Student: The target is signal peptidase I from Microthrix: MKHHLGIGTTAVLARLGITPYRVAEDSMAPALRPDDGLLTMRLHRPRRGTIVVLEHPERPGFILVKRIVGLPGETVAIEDGQVLIDNAPLTEPWAQGHSGRNGRWDVSTSSMFVASDARELTRSDSRSFGPLPIAGTRRVIHVVHRGKTSAVPT

The starting binder is: QEEEWFAVYDFARGDGGSDEEYRAQLERWINELKLAAARTKDPELRALLEEIIAALQRIIEELER

Structure prediction before any mutation:
Amino acid sequence: MKHHLGIGTTAVLARLGITPYRVAEDSMAPALRPDDGLLTMRLHRPRRGTIVVLEHPERPGFILVKRIVGLPGETVAIEDGQVLIDNAPLTEPWAQGHSGRNGRWDVSTSSMFVASDARELTRSDSRSFGPLPIAGTRRVIHVVHRGKTSAVPT
Amino acid sequence: QEEEWFAVYDFARGDGGSDEEYRAQLERWINELKLAAARTKDPELRALLEEIIAALQRIIEELER
């Protein structure tokens, strides 16, 4: 093993309130790939397009990585695979594929609508659970790309 | 070096308030991180601290809009 966060480095980051995570799957492709490192801090104010880490609402201890699509106080809709915010189409440069089945969600002042970038790979996000709480959510502030195989084009 | 890290960690846990209070906390954190980056002899840690500083500066810019 040539490169890894040492125990001392991890302890320093924890003392700063910065929590590392490792990406384990492709739900946020191509922005995040398996084995990418995520440095996170407490989410202060949600902003559209920010990548966040949060607990799965139905599986205690299961951690999700998602993108904020709908902000507190907004109405999110999906019509013909297109996301709408307050009835206006949202341009989503991060989104890959069709967003799926029609739906409509009102986002409360204490919640946010989050979605995977790889829209067809998984629906394990607000499309299935509805908006999720801001409290306890962490913002990704830095990505450490680690995969040496991911640096090779295929 | 660890003593400076503990001071930074302690004030980061105090966030709960207005955008003004949050910005002030980030600015204090950035100053402490710059000091730590200047003092460390580990180039990998220094580079990481500088990336974290840049990320916090971007968050401050977001608050000012």

Tutor: Every structure and outcome we discuss is computed, and none comes from a binding measurement.

Student: Take E2L/G17R/E62K. In the binder, Glu2 has no lasting contact, Gly17 grazes the target's His44, and Glu62 forms salt bridges with the target's Arg47 and Arg139. True or false: this mutant is predicted to outperform the starting design, our parent.

Tutor: False, it is predicted to underperform by a wide margin, with no reliable bound pose. Lys62 would bring positive charge to arginines that had an acidic partner. That is a likely cause, though the other edits could contribute.

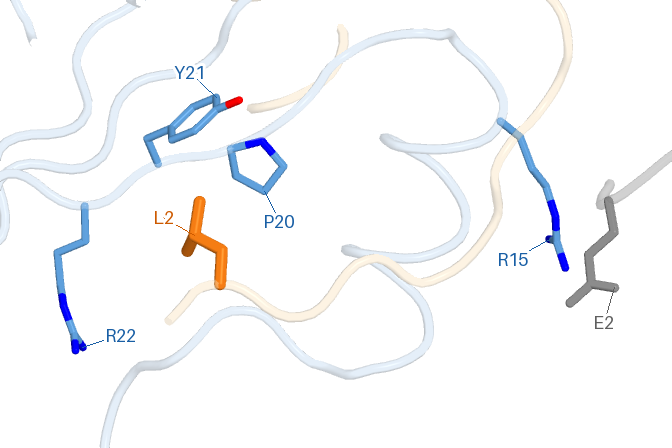
E2L near the target's Arg15, Pro20, Tyr21 and Arg22, with the old side chain gray, the new one orange and target residues blue. Each close-up shows one of several predicted models, with close polar atoms joined by dashes; only those that persist from model to model count as bonds in the text.

Student: Suppose we swap in L48M. Leu48, in the binder's third helix, rests against the target's Leu13. Would that be an upgrade?

Tutor: No, a predicted downgrade, and the docking becomes uncertain. Methionine is also hydrophobic, but it is unbranched and more flexible, so leucine's shape may matter here.

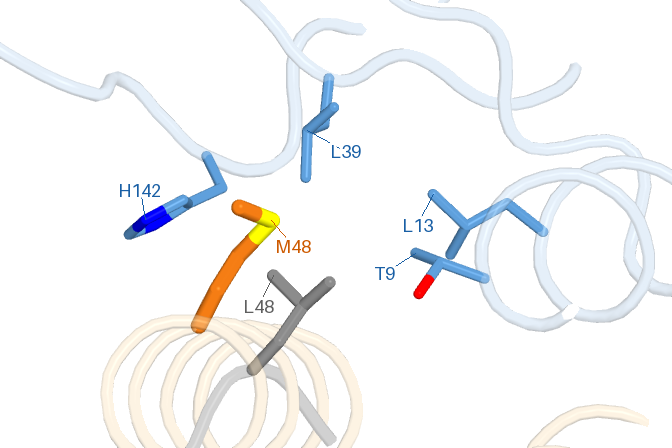
L48M with the target's Thr9, Leu13, Leu39 and His142.

Student: Glu44, in the same helix, makes no consistent contact with the target. Up, down or flat: predicted binding after E44M?

Tutor: Flat. The binder shifts, but Met44 finds no regular partner either. A hydrophobic side chain probably offers little without a surface to bury against.

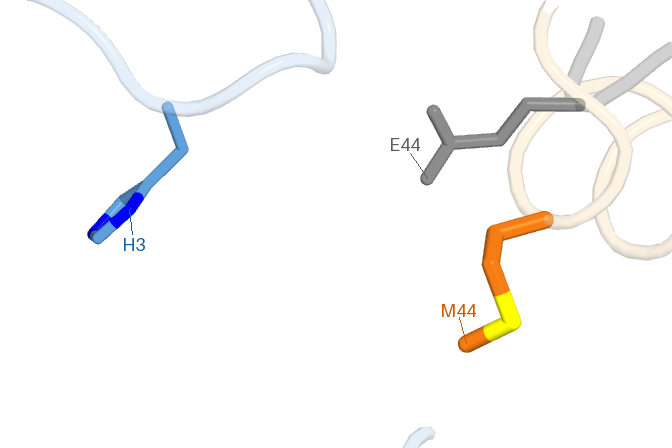
E44M near the target's His3.

Student: Asp19, in the binder's second helix, hydrogen-bonds to the target's His44 and forms a salt bridge with its Arg45. True or false: D19K would beat the parent in the predictions.

Tutor: False, it falls far behind, and no dependable pose emerges. Lysine cannot accept a hydrogen bond through its charged side chain, and it would repel Arg45. This basic loop of the target seems to need an acidic partner.

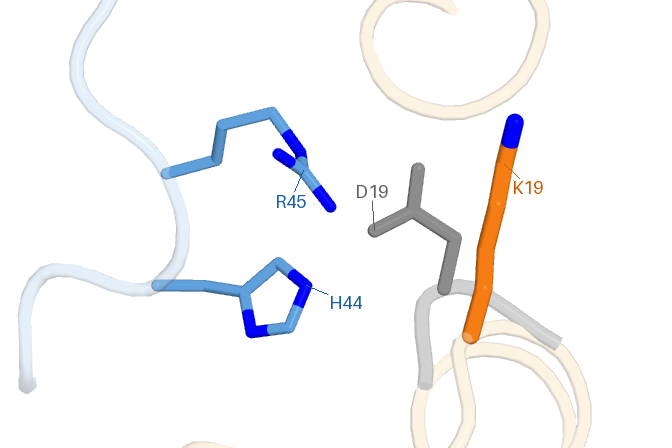
D19K beside the target's His44 and Arg45.

Student: Trp29, also in the second helix, lies against the target's Leu16 and Met41. Would W29Q be an upgrade?

Tutor: Yes, a large predicted upgrade, and it becomes the parent. Gln29 hydrogen-bonds to the backbone of the target's Leu16. The binder repositions, bringing its Glu32 against Leu16 while its Ala55 eases away from the target's Ile141. A slimmer side chain that satisfies a backbone polar group may suit this spot better than a bulky ring.

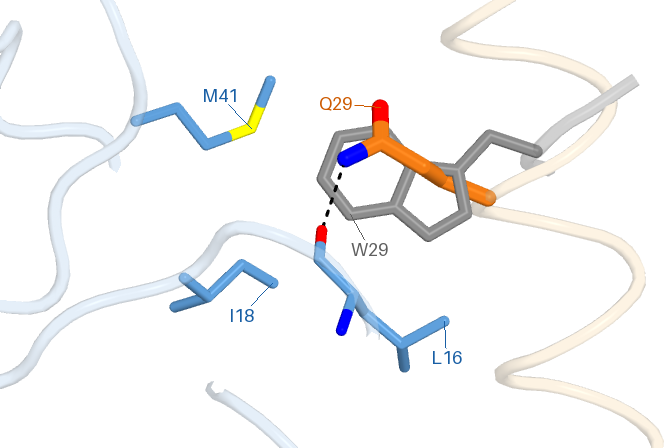
W29Q with the target's Leu16, Ile18 and Met41.

Student: In this parent, Glu51 of the third helix leans on the target's His142 and hydrogen-bonds to it. Up, down or flat after E51A?

Tutor: Flat, as modelled, so we keep Glu51. Alanine loses the hydrogen bond but still touches His142. The binder's Ile52 and Ala55 gain packing with the target's Ile18 and Ile141, respectively, while its Arg65 comes near the like-charged target Arg47. These changes may cancel, or the bond may be worth little.

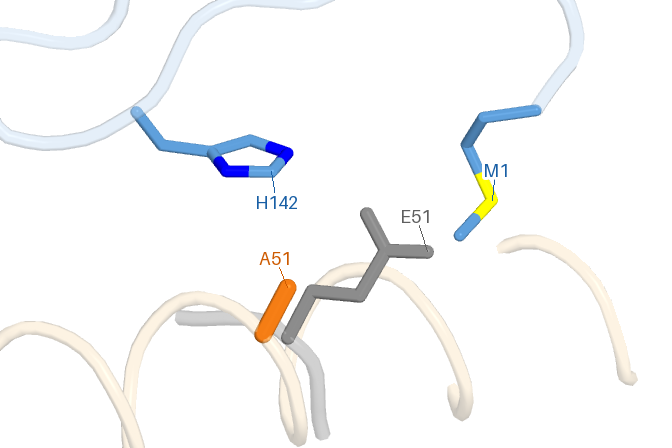
E51A with the target's Met1 and His142.

Student: The binder's Ala55 only brushes the target's Ile141. True or false: A55F is expected to bind better than the parent.

Tutor: False, it is expected to do far worse, with no convincing docked arrangement. A light contact does not guarantee spare room. The third helix probably runs too close to the target's strands to fit a phenyl ring.

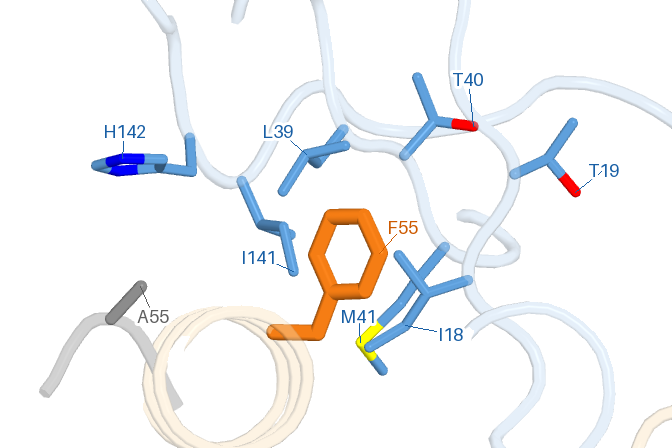
A55F among target residues including Ile18, Leu39, Met41 and Ile141.

Student: Suppose we make Q25V. Gln25, in the second helix, lightly touches the target's Met41 and Arg42. An upgrade?

Tutor: No, a large predicted downgrade. Val25 has no persistent contact, and the binder moves. Such faint contacts hardly explain the loss, though valine's branching next to the backbone makes it less suited to a helix.

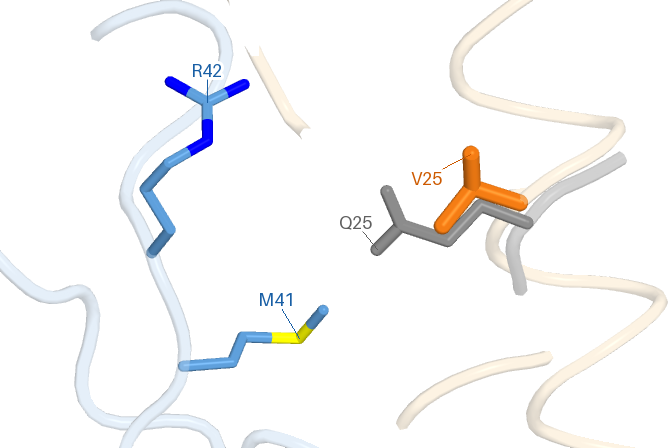
Q25V near the target's Met41 and Arg42.

Student: Consider G16A/E62R. The binder's Gly16 is in a loop, without a regular target partner, and Glu62 still pairs with the target's Arg47 and Arg139. Up, down or flat?

Tutor: Sharply down in the prediction, with no trustworthy pose. Alanine might strain the loop, so the blame cannot be assigned. Still, both mutants with a positive residue at 62 fare badly, as repulsion from those arginines would suggest.

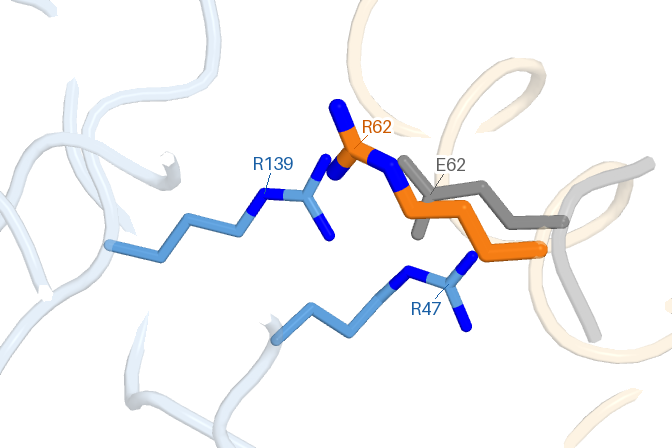
E62R facing the target's Arg47 and Arg139.

Student: In the binder, Glu3 has no stable contact, Arg13 skims the target's Arg42, and Gln25 skims its Met41 and Arg42. True or false: E3Y/R13D/Q25V would outperform the parent.

Tutor: False, it is predicted to underperform. Asp13 settles against Arg42 and makes a hydrogen bond involving the backbone, but Tyr3 and Val25 have no lasting partners. In the shifted pose, the binder's Leu56 loses the target's Met41. The drop is smaller than with Q25V alone, so the other edits may compensate in part, perhaps by removing a positive charge near Arg42.

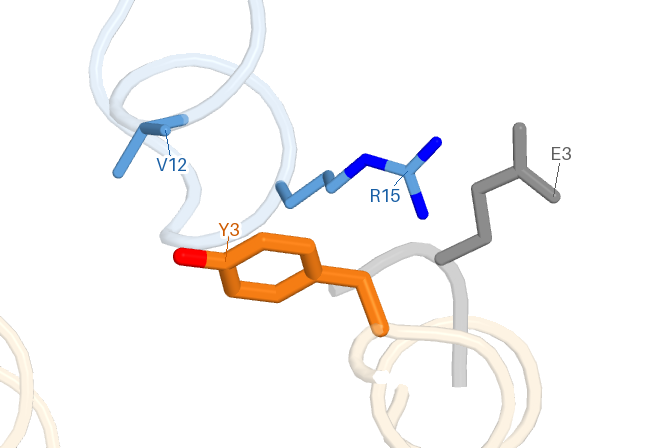
E3Y near the target's Val12 and Arg15.

Student: Phe6, in the first helix, originally lay against the target's Arg15, but has no sustained contact in the current parent. Would F6R be an upgrade?

Tutor: No, more of a wash in the predictions. The pose changes, and Arg6 also stays clear of the target. The aromatic ring appears dispensable in this parent.

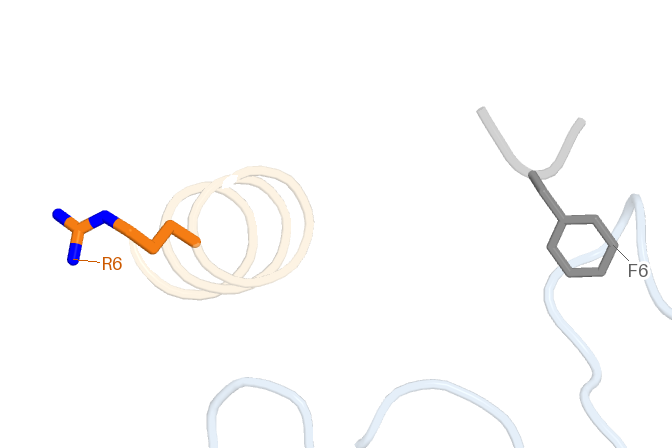
F6R, with no target residue close enough to draw.

Student: Now F6L/Y22L. Phe6 is away from the target, while Tyr22, in the second helix, presses against the target's His44. Up, down or flat?

Tutor: Far down, computationally, and the binder has no well-defined placement. Since position 6 tolerates arginine, suspicion falls on Y22L. Leucine lacks the broad, flat face that tyrosine can offer a histidine, although this pair does not isolate that effect.

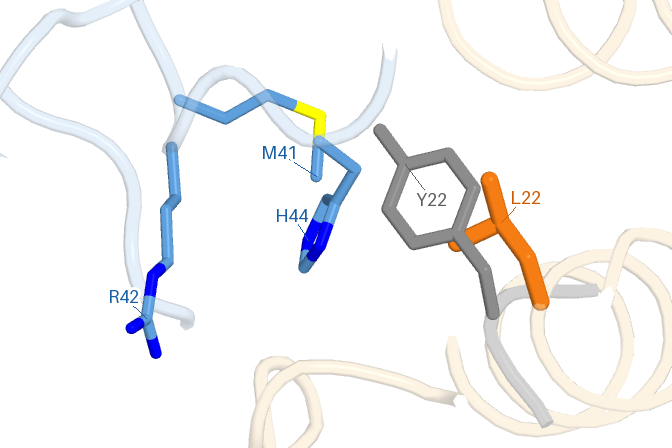
Y22L with the target's Met41, Arg42 and His44.

Student: Neither Phe6 nor Val8, both in the first helix, keeps in touch with the target. True or false: F6L/V8D is predicted to outperform the parent.

Tutor: True, it outperforms it and becomes the new parent. Neither Leu6 nor Asp8 holds a target contact, so contacts do not explain the gain. Extra negative charge might suit this arginine-rich surface, but that is a guess. Seeing Leu6 tolerated here does strengthen the suspicion about Y22L.

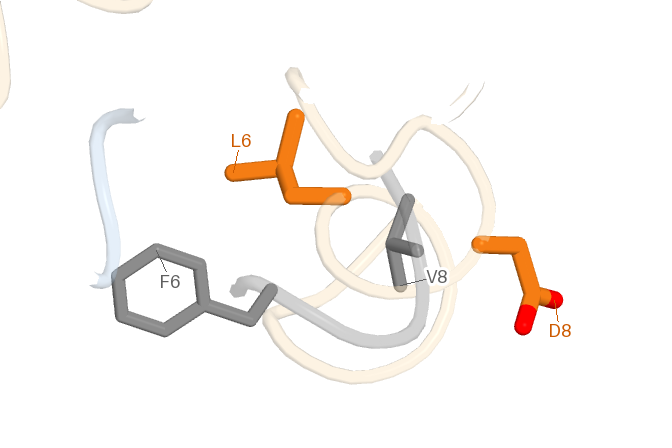
F6L and V8D, with no target residue close enough to draw.

Student: Suppose we introduce A12G/L33A/I59A. The binder's Ala12 is a loop residue with no settled contact, Leu33 meets the target's Leu16, and Ile59 sits against its Arg139 and Ile141. An upgrade?

Tutor: Yes, a predicted upgrade, and all three edits carry forward. Gly12 grazes the target's Arg42, Ala33 still meets Leu16, and Ala59 just reaches Met41 and Arg139. As the binder resettles, its Leu48 gains packing with the target's Leu39, and its Glu62 gains a hydrogen bond involving the backbone with the target's Arg47. Smaller side chains may let the helices seat better, but no single edit can take the credit.

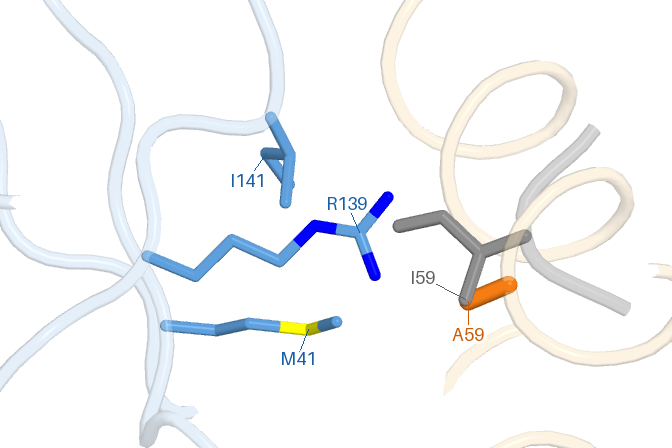
I59A with the target's Met41, Arg139 and Ile141.

Student: What about G14E/Q29E/E32A? The binder's Gly14 has no regular contact, Gln29 hydrogen-bonds to the backbone of the target's Leu16, and Glu32 brushes the target's Arg15 and Leu16. Up, down or flat?

Tutor: Steeply down, as predicted, with no credible pose. If Gln29 donates its hydrogen bond to a backbone carbonyl, charged glutamate cannot replace it. Losing a flexible loop glycine, or the acid near Arg15, could also hurt.

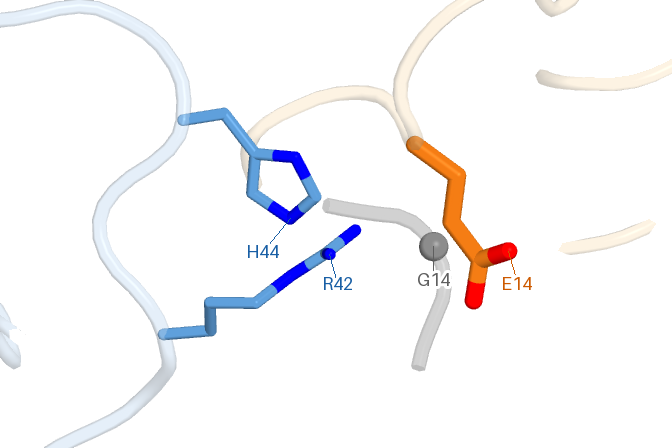
G14E near the target's Arg42 and His44.

Student: The binder's Leu48 now nestles against the target's Leu39. True or false: L48F would be expected to outperform the parent.

Tutor: False, it is expected to underperform. Phe48 reaches the target's Thr9 and Leu13 as well as Leu39, and the binder's Glu51 gains a hydrogen bond to the target's His142. But the pose shifts, and the binder's Leu56 loses the target's Met41. The ring may buy local contact at the expense of the overall fit. Together with L48M, this suggests that leucine's shape matters beyond its hydrophobicity.

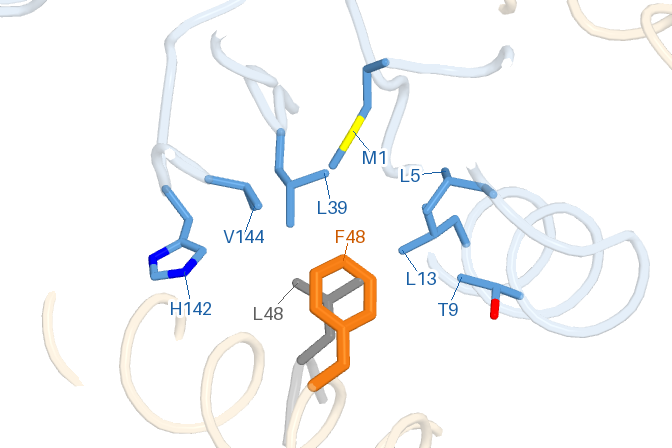
L48F among target residues including Thr9, Leu13, Leu39 and His142.

Student: Leu63, near the end of the third helix, makes glancing contact with the target's His44 and Arg47. Would L63I be an upgrade?

Tutor: No, a predicted wash, so Leu63 stays. The binder shifts and Ile63 holds no contact, which suggests that those light touches contribute little.

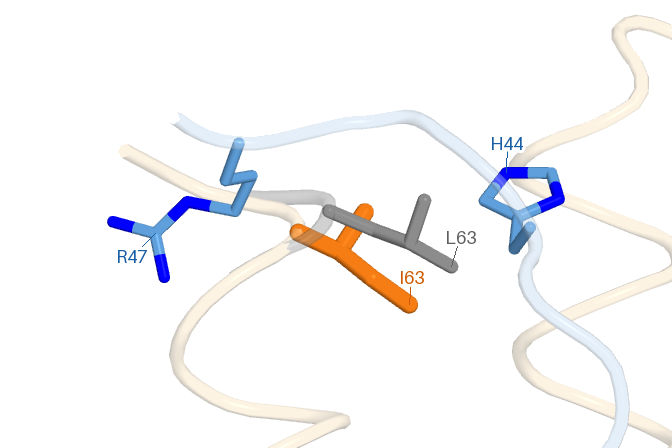
L63I near the target's His44 and Arg47.

Student: Which design comes out best overall?

Tutor: The one carrying F6L/V8D/A12G/W29Q/L33A/I59A, which has a confidently modelled interface and is predicted to bind far better than the start. Its sequence is: QEEEWLADYDFGRGDGGSDEEYRAQLERQINEAKLAAARTKDPELRALLEEIIAALQRAIEELER

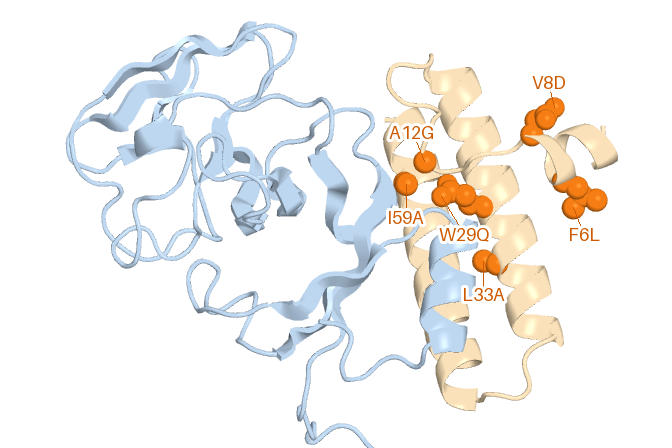
The final complex, with the target pale blue, the binder pale orange and side chains that differ from the start as orange spheres.

Student: So what does this target want from a binder?

Tutor: The predictions favor acidic residues facing its basic patches: the binder's Asp19 at the target's His44 and Arg45, and Glu62 at its Arg47 and Arg139. They also favor Gln29, a neutral polar side chain that bonds to the backbone of the target's Leu16, and probably the aromatic Tyr22 against His44.

The hydrophobic contacts come from modest aliphatic side chains. The binder's Leu26 and Leu56 meet the target's Met41, Leu45 meets Thr9, Leu48 meets Leu39, and Ile52 meets Ile18 and Leu39, though of these only position 48 is tested. Alanine suits position 55, against the target's Ile141, and alanines at 33 and 59 are favored as part of a combined change. Binder positions 6, 44, 51 and 63 look more forgiving.

The predictions argue against positive charge at 19 and probably 62, bulky rings at 29, 48 and 55, methionine at 48 and valine at 25. They favor matching charges and side chains that let the helices sit comfortably, even where a larger residue would touch more of the target.